Sequence variants of an antibody Fv directed at a DUF433 domain-containing protein

Target, a DUF433 domain-containing protein from an unclassified cyanobacterium (possibly one domain of a longer chain): MQPFTRITCDSEFMAGKPCIRHLPITVETIISMMASHYSTAEIRQTYPELEEADFKEVIAYAKWRIQETNPIDIGNKKVEKICESAT
Starting binder, an antibody Fv with heavy chain HC (VH) and light chain LC (VL): VH: QVQLVQSGAEVRKPGASVKVSCKASGDISSIPLISWVRQAPGQGLEWMGGIFPIFDMENYAQAFQGRVTITANESTSTAYMELSSLRSEDTAIYYCARLTIDPLILDYWGAGTLVTVSS VL: DIQMTQSPSTLSASIGDRVTITCRASEGIYNDLAWYQQKPGKAPKLLIYKASNLQSGAPSRFSGSGSGTDFTLTISSLQPDDFATYYCQQNYFFPLTFGGGTKLEIK

Binder residues carry the prefix HC or LC, and residues without a prefix belong to the target. Numbering runs sequentially along each chain. The site is mostly helical. Its centre is greasy, with M34, A35, I59, A62 and I66, and charged residues surround it: K17, E28, K63, R65, K81 and E84. In the starting design, HC F52 and HC F55 of CDR-H2 lie against I66, HC I54 meets M34 and A35, and HC D102 of CDR-H3 forms a salt bridge with R65 and a hydrogen bond to Y61. On the light chain, LC D32 pairs with K81, while LC F93 and LC F94 of CDR-L3 cover E68 to P71 and I66.

All structures and all gains, losses and ties described here are computed estimates, not measurements. Each variant is compared with the baseline, the best-ranked design so far.

The first variant is HC F55L/LC D32E, in CDR-H2 and CDR-L1. It ranks level with the baseline, which is retained. HC F55 touches A62, K63 and I66; HC L55 keeps the first two and exchanges I66 for I59. LC E32 pairs with R65 instead of K81. Both substitutions preserve the character of the side chain, hydrophobic in one case and acidic in the other, which probably explains the tie.

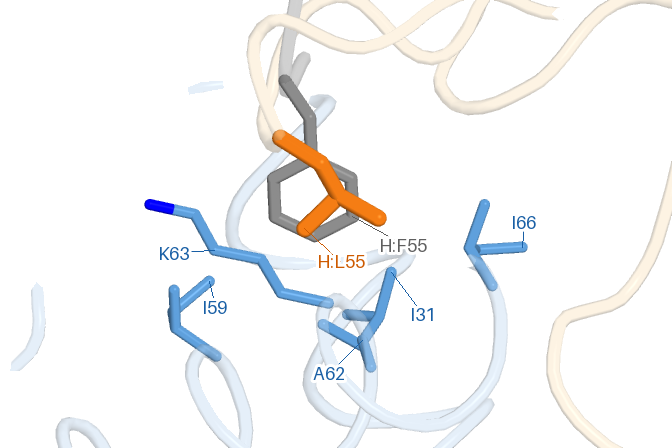
Close-up of HC F55L, with the old side chain in gray, the new one in orange and target residues I31, I59, A62, K63 and I66 in blue. Throughout, dashed lines are the polar contacts of just the one model drawn; the text counts only contacts that most of the models share.

The variant HC D102Q/LC N53I alters CDR-H3 and CDR-L2. It ranks lower, and the baseline stands. HC D102 contacts P18, Y61 and R65, whereas HC Q102 has no reliably modelled position. LC I53 is equally unsettled, and the side-chain hydrogen bond from LC N53 to the backbone of A15 disappears. Loss of the negative charge facing R65 is a likely contributor, though the two substitutions are not separated.

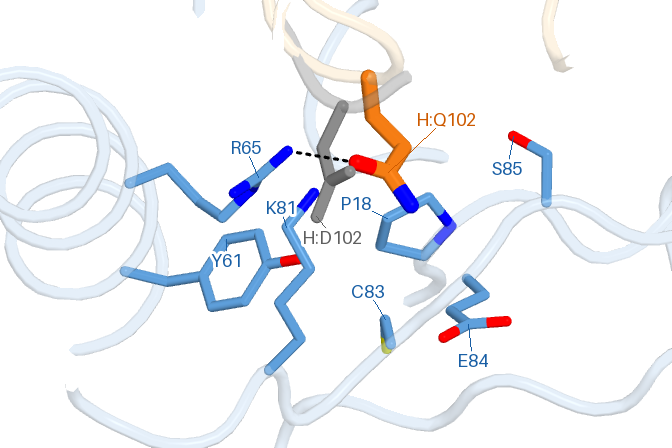
Close-up of HC D102Q with target residues P18, Y61, R65, K81, C83, E84 and S85.

HC S30D is a single substitution in CDR-H1. The modelled interface neither improves nor deteriorates appreciably, so the baseline is kept. The HC S30 side chain hydrogen-bonds to the backbone of A35, while HC D30 is not confidently placed. That hydrogen bond may therefore contribute little.

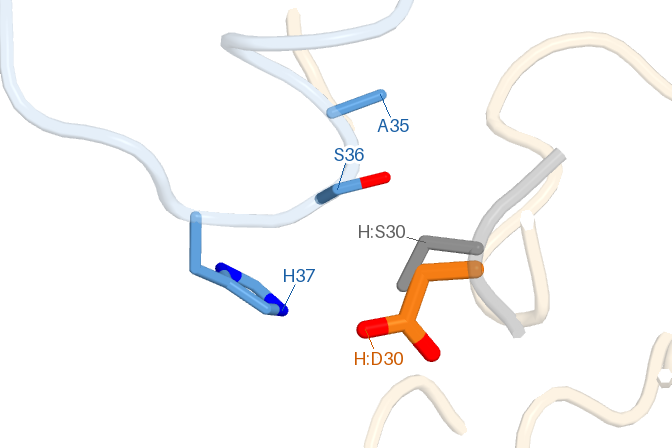
Close-up of HC S30D with target residues A35, S36 and H37.

HC F55L/L104F changes CDR-H2 and CDR-H3 together. The variant ranks higher and becomes the baseline. HC L55 again sits on I59, A62 and K63. HC L104 touches only R65, but HC F104 reaches both R65 and I66. HC S30 also gains contacts with S36 and H37, although the backbone hydrogen bond from HC I101 to E28 is lost. The larger aromatic ring at 104 may cover more of the hydrophobic surface; HC F55L is also present in the first, level-ranking variant, but neither substitution is tested alone here.

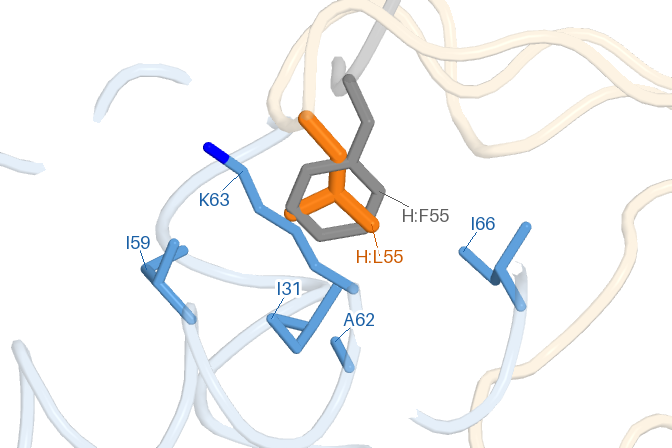
Close-up of HC F55L with target residues I31, I59, A62, K63 and I66.

HC T100Y lies in CDR-H3. It is predicted to bind worse, and the baseline is unchanged. HC T100 rests on E28; HC Y100 keeps that contact and adds a hydrogen bond to K17. Meanwhile HC P103 loses K17 and HC S30 loses H37. The bulkier side chain may disturb its surroundings more than its new bond repays.

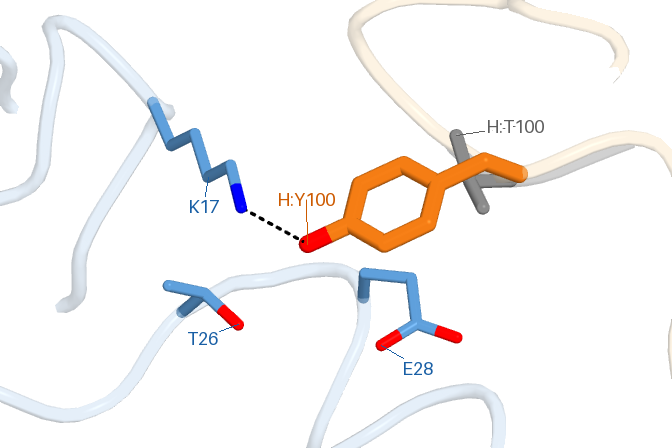
Close-up of HC T100Y with target residues K17, T26 and E28.

The variant HC I28T/LC N53S touches CDR-H1 and CDR-L2. It ranks about equal to the baseline, which remains in place. HC I28 only grazes S36, whereas HC T28 hydrogen-bonds to it. LC N53 skims A15, and LC S53 makes no lasting contact. Both positions appear to lie at the margin of the interface, where small polar changes cost little.

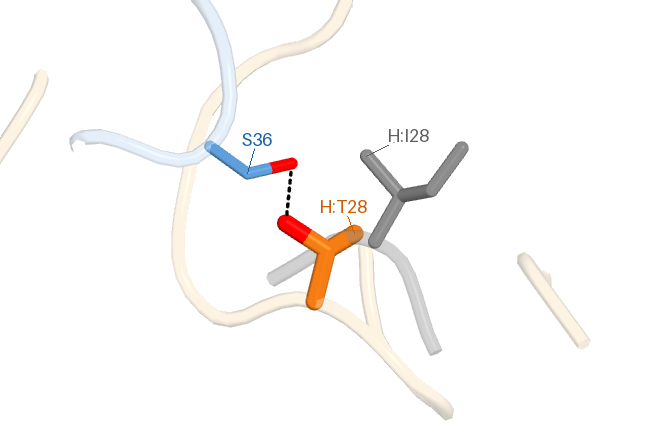
Close-up of HC I28T with target residue S36.

LC D32E/F93Q pairs substitutions in CDR-L1 and CDR-L3. The modelled interface deteriorates greatly, and the variant is not adopted. LC D32 forms a salt bridge with K81, and LC F93 covers E68, T69, N70 and P71; neither replacement settles into a dependable position. Loss of the aromatic surface at 93 is a plausible cause, since LC D32E is tolerated in the first variant, but that pairing and baseline differ.

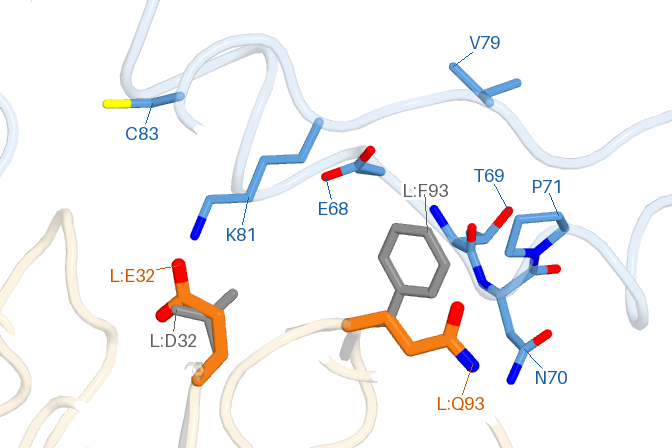
Close-up of LC D32E/F93Q, laid onto the earlier design's pose, with target residues E68, T69, N70, P71, V79, K81 and C83.

HC F52Y is a single substitution in CDR-H2. It ranks higher and is carried forward as the baseline. Phenylalanine and tyrosine both rest on I66, so the aromatic contact survives. Elsewhere, HC S30 loses a hydrogen bond to the backbone of S36, and LC D32 comes near the like-charged E84. These contacts do not account for the improvement.

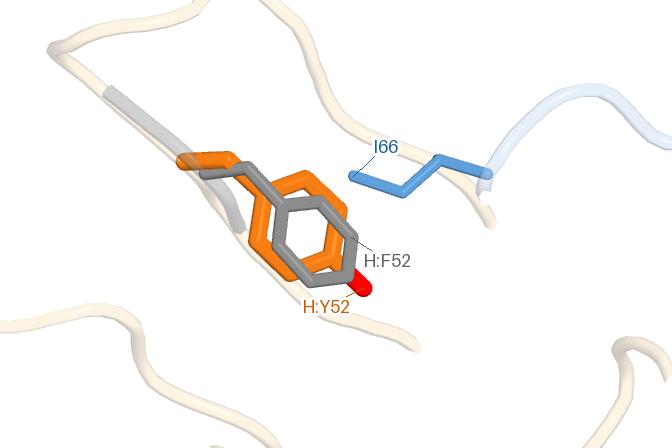
Close-up of HC F52Y with target residue I66.

HC L55E/D102Y changes CDR-H2 and CDR-H3. The variant ranks far lower, leaving the baseline as it is. HC L55 lies on I59, A62 and K63, and HC D102 bonds with Y61 and R65; neither new side chain has a trustworthy position. As with HC D102Q, the acid opposite R65 is gone, a probable part of the loss, but HC L55E may contribute as well.

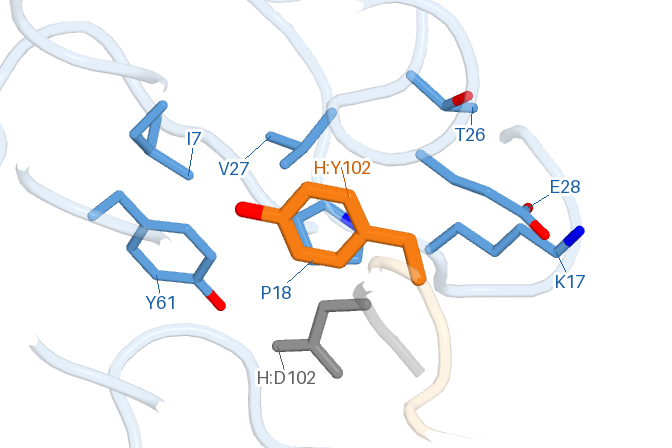
Close-up of HC D102Y, laid onto the earlier design's pose, with target residues I7, K17, P18, T26, V27, E28 and Y61.

HC S29Y is in CDR-H1. It is predicted to bind about as well as the baseline, which is kept. HC S29 brushes S36 and H37, and HC Y29 finds no stable partner. Little contact exists to lose, and the larger ring seems to gain nothing.

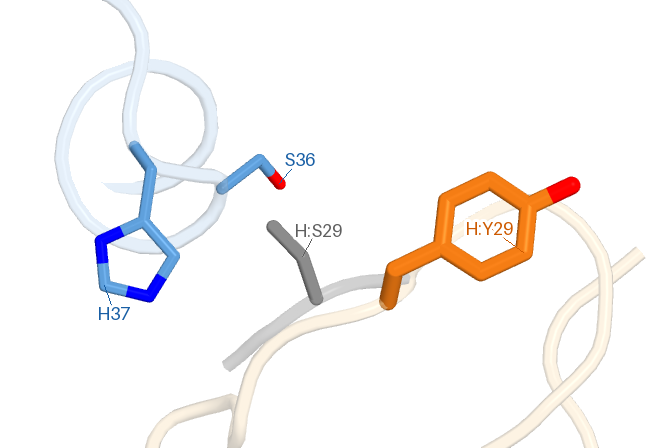
Close-up of HC S29Y with target residues S36 and H37.

LC Y92Q/F94W alters two positions in CDR-L3. The ranking is essentially unchanged, so the baseline persists. LC Y92 sits on K81 and its backbone hydrogen-bonds to R65, while LC Q92 merely skims V79 and K81. LC W94 retains the contact of LC F94 with I66 and adds a side-chain hydrogen bond to the backbone of R65. Keeping an aromatic ring on I66 may help to offset what is lost at 92.

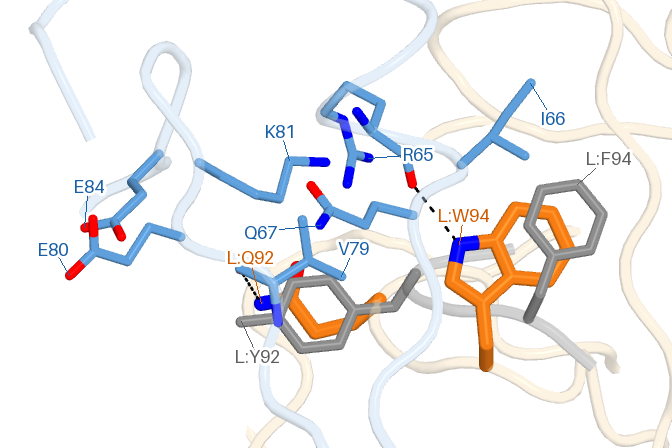
Close-up of LC Y92Q/F94W with target residues R65, I66, Q67, V79, E80, K81 and E84.

HC F104W enlarges an aromatic residue in CDR-H3. The variant ranks lower and is set aside. Both side chains contact R65 and I66. The neighbouring HC I101, however, loses A62, I66 and its backbone-to-backbone hydrogen bond with E28, and meets E28 and I31 through packing instead. The wider tryptophan may displace this neighbour.

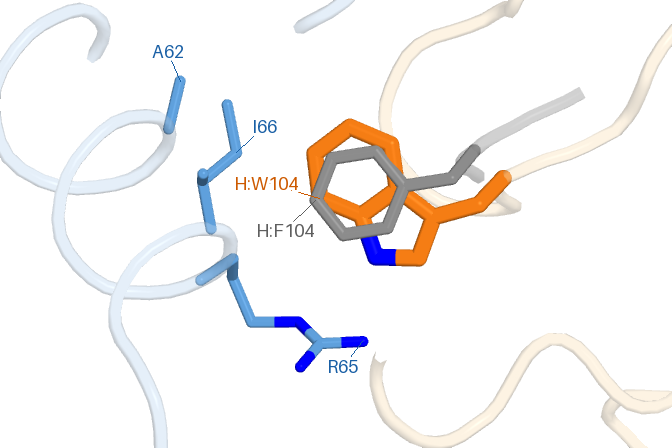
Close-up of HC F104W with target residues A62, R65 and I66.

HC Y52F/I101F spans CDR-H2 and CDR-H3. It is predicted to bind much worse, and the baseline holds. HC F52 still rests on I66. HC F101 touches V27, E28, I31, A62 and I66, more residues than HC I101 does, but the backbone hydrogen bond with E28 is lost. The larger ring may fit poorly at 101; restoring phenylalanine at 52 could also contribute, given the improvement seen with HC F52Y.

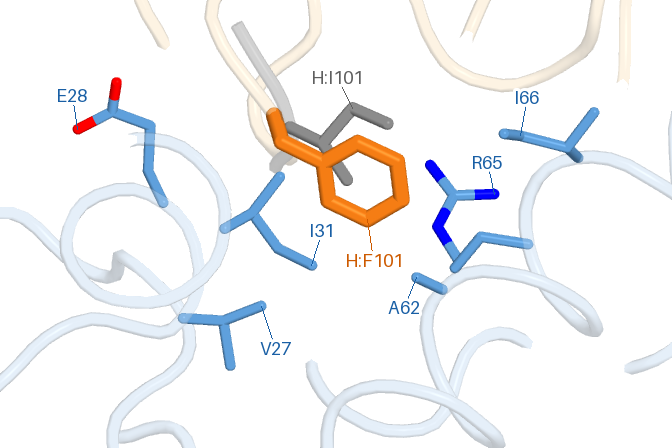
Close-up of HC I101F with target residues V27, E28, I31, A62, R65 and I66.

LC K50Q/F94S combines substitutions in CDR-L2 and CDR-L3. The modelled interface deteriorates severely, and the baseline is retained. LC K50 lies near the like-charged K81, and LC Q50 has no steady partner. LC F94 covers I66, but LC S94 touches E68 instead. HC P103 also loses K17, and LC Y30 loses E84. Removing the hydrophobic ring from I66 is the likelier cause, although the pair is not separated.

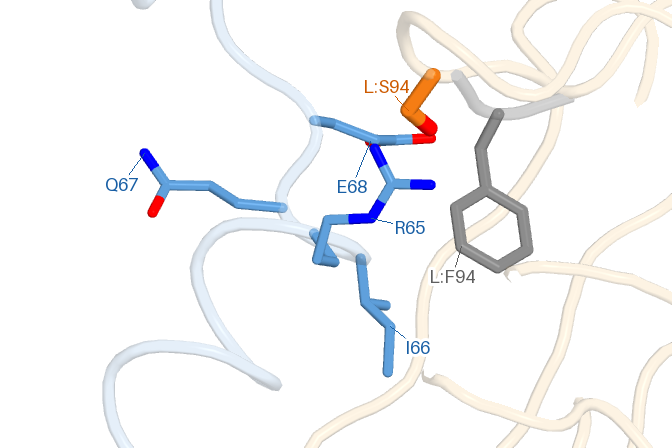
Close-up of LC F94S with target residues R65, I66, Q67 and E68.

HC L55F restores the starting residue in CDR-H2. It ranks level, and the baseline keeps HC L55. HC L55 contacts I59, A62 and K63; HC F55 holds these and adds I31 and I66. The extra contacts bring no predicted gain, which suggests that either hydrophobic side chain suits this surface.

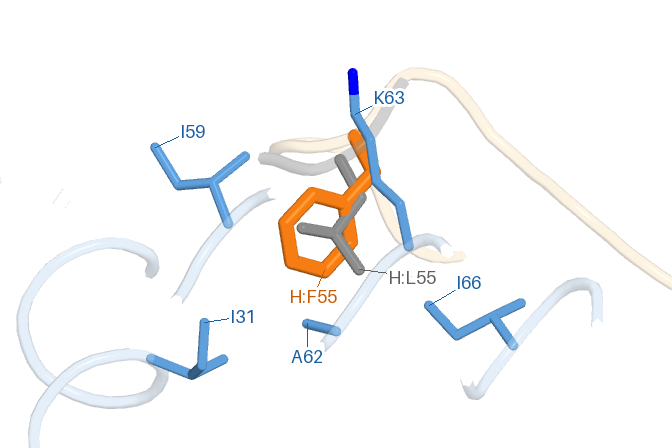
Close-up of HC L55F with target residues I31, I59, A62, K63 and I66.

HC S30G/I54V trims side chains in CDR-H1 and CDR-H2. The variant ranks higher and becomes the baseline. HC G30 gives up the side-chain hydrogen bond to the backbone of A35 and only grazes A35 and H37, while HC V54 keeps both M34 and A35. HC I31 gains a backbone-to-backbone hydrogen bond with A35, HC L33 meets I31, and HC E74 hydrogen-bonds to H37. Smaller side chains may let the loops settle more closely, but the share of each is unknown.

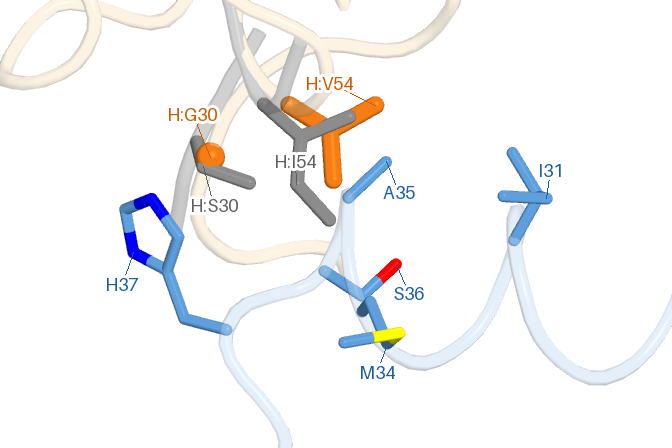
Close-up of HC S30G/I54V with target residues I31, M34, A35, S36 and H37.

HC T100Y/LC F94N joins CDR-H3 and CDR-L3. It is predicted to bind worse, and the baseline remains. HC Y100 again bonds to K17 and touches E28, and HC R98 gains a salt bridge with E28. LC N94 replaces the packing of LC F94 on I66 with a side-chain hydrogen bond to the backbone of I66. The bond between HC I31 and A35 is lost. A polar side chain probably covers I66 less well, but HC T100Y also ranks lower alone.

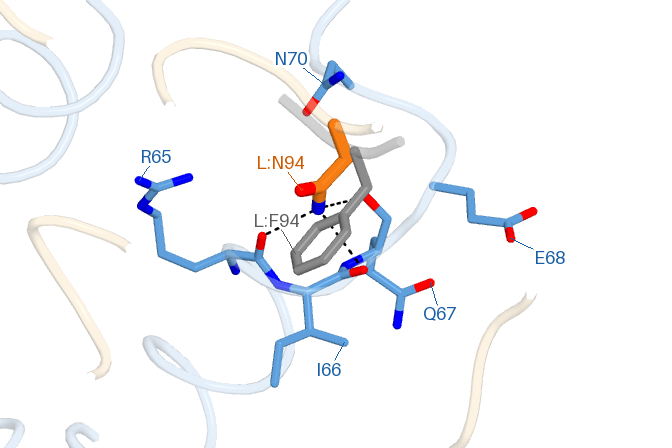
Close-up of LC F94N with target residues R65, I66, Q67, E68 and N70.

HC T100Y/P103F places two aromatic residues in CDR-H3. The variant ranks lower and does not replace the baseline. HC Y100 bonds to K17 and contacts E28, while HC F103 extends the K17 contact of HC P103 to G16. HC D102 shifts towards E28 and loses its hydrogen bond to Y61, and HC I101 loses I66. Added bulk may disturb the loop, with HC P103F's own effect unresolved.

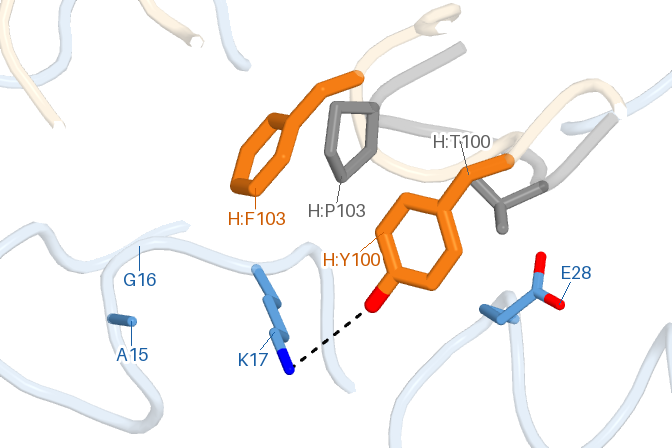
Close-up of HC T100Y/P103F with target residues A15, G16, K17 and E28.

The best design overall is therefore the baseline carrying HC S30G/F52Y/I54V/F55L/L104F, which ranks far higher than the starting design: VH: QVQLVQSGAEVRKPGASVKVSCKASGDISGIPLISWVRQAPGQGLEWMGGIYPVLDMENYAQAFQGRVTITANESTSTAYMELSSLRSEDTAIYYCARLTIDPFILDYWGAGTLVTVSS VL: DIQMTQSPSTLSASIGDRVTITCRASEGIYNDLAWYQQKPGKAPKLLIYKASNLQSGAPSRFSGSGSGTDFTLTISSLQPDDFATYYCQQNYFFPLTFGGGTKLEIK

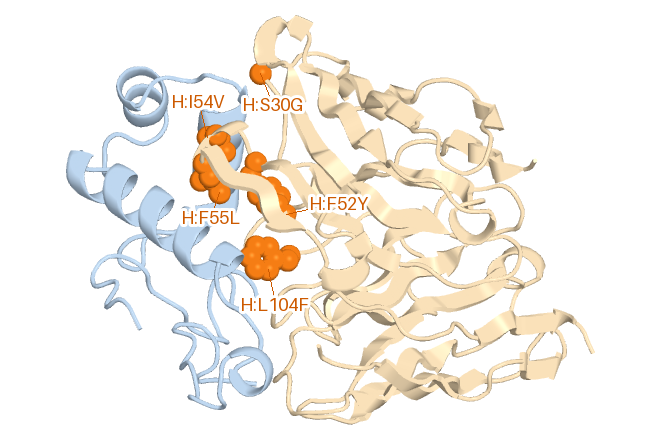
The whole final complex, with the target in pale blue, the binder in pale orange and the side chains that differ from the start as orange spheres.

The predictions favor a binder that covers the greasy centre of this target and answers the charges around it. At HC 52, tyrosine is preferred to phenylalanine, the clearest single gain. HC 55 accepts leucine or phenylalanine over I59 and A62, and glutamate there is suspect. At HC 104, phenylalanine on R65 and I66 looks best: tryptophan ranks lower, and the gain over leucine comes alongside HC F55L. HC 54 needs a compact hydrophobic residue against M34 and A35, and glycine at HC 30 is compatible with close approach, though their joint gain cannot be divided. HC D102 should stay acidic opposite R65, since both variants that replace it lose, each with a second substitution. HC T100 is best left small, as tyrosine loses alone and in both pairs. Isoleucine at HC 101 also seems worth keeping, but phenylalanine is tried only alongside HC Y52F. On the light chain, an aromatic residue at 94 suits I66, and polar replacements appear only in losing pairs; LC F93 likewise looks important, with the same doubt. An acid at LC 32 can pair with K81. HC 28 and HC 29 offer little leverage. The main things to avoid are polar residues over I66, loss of the acid facing R65 and extra bulk in CDR-H3.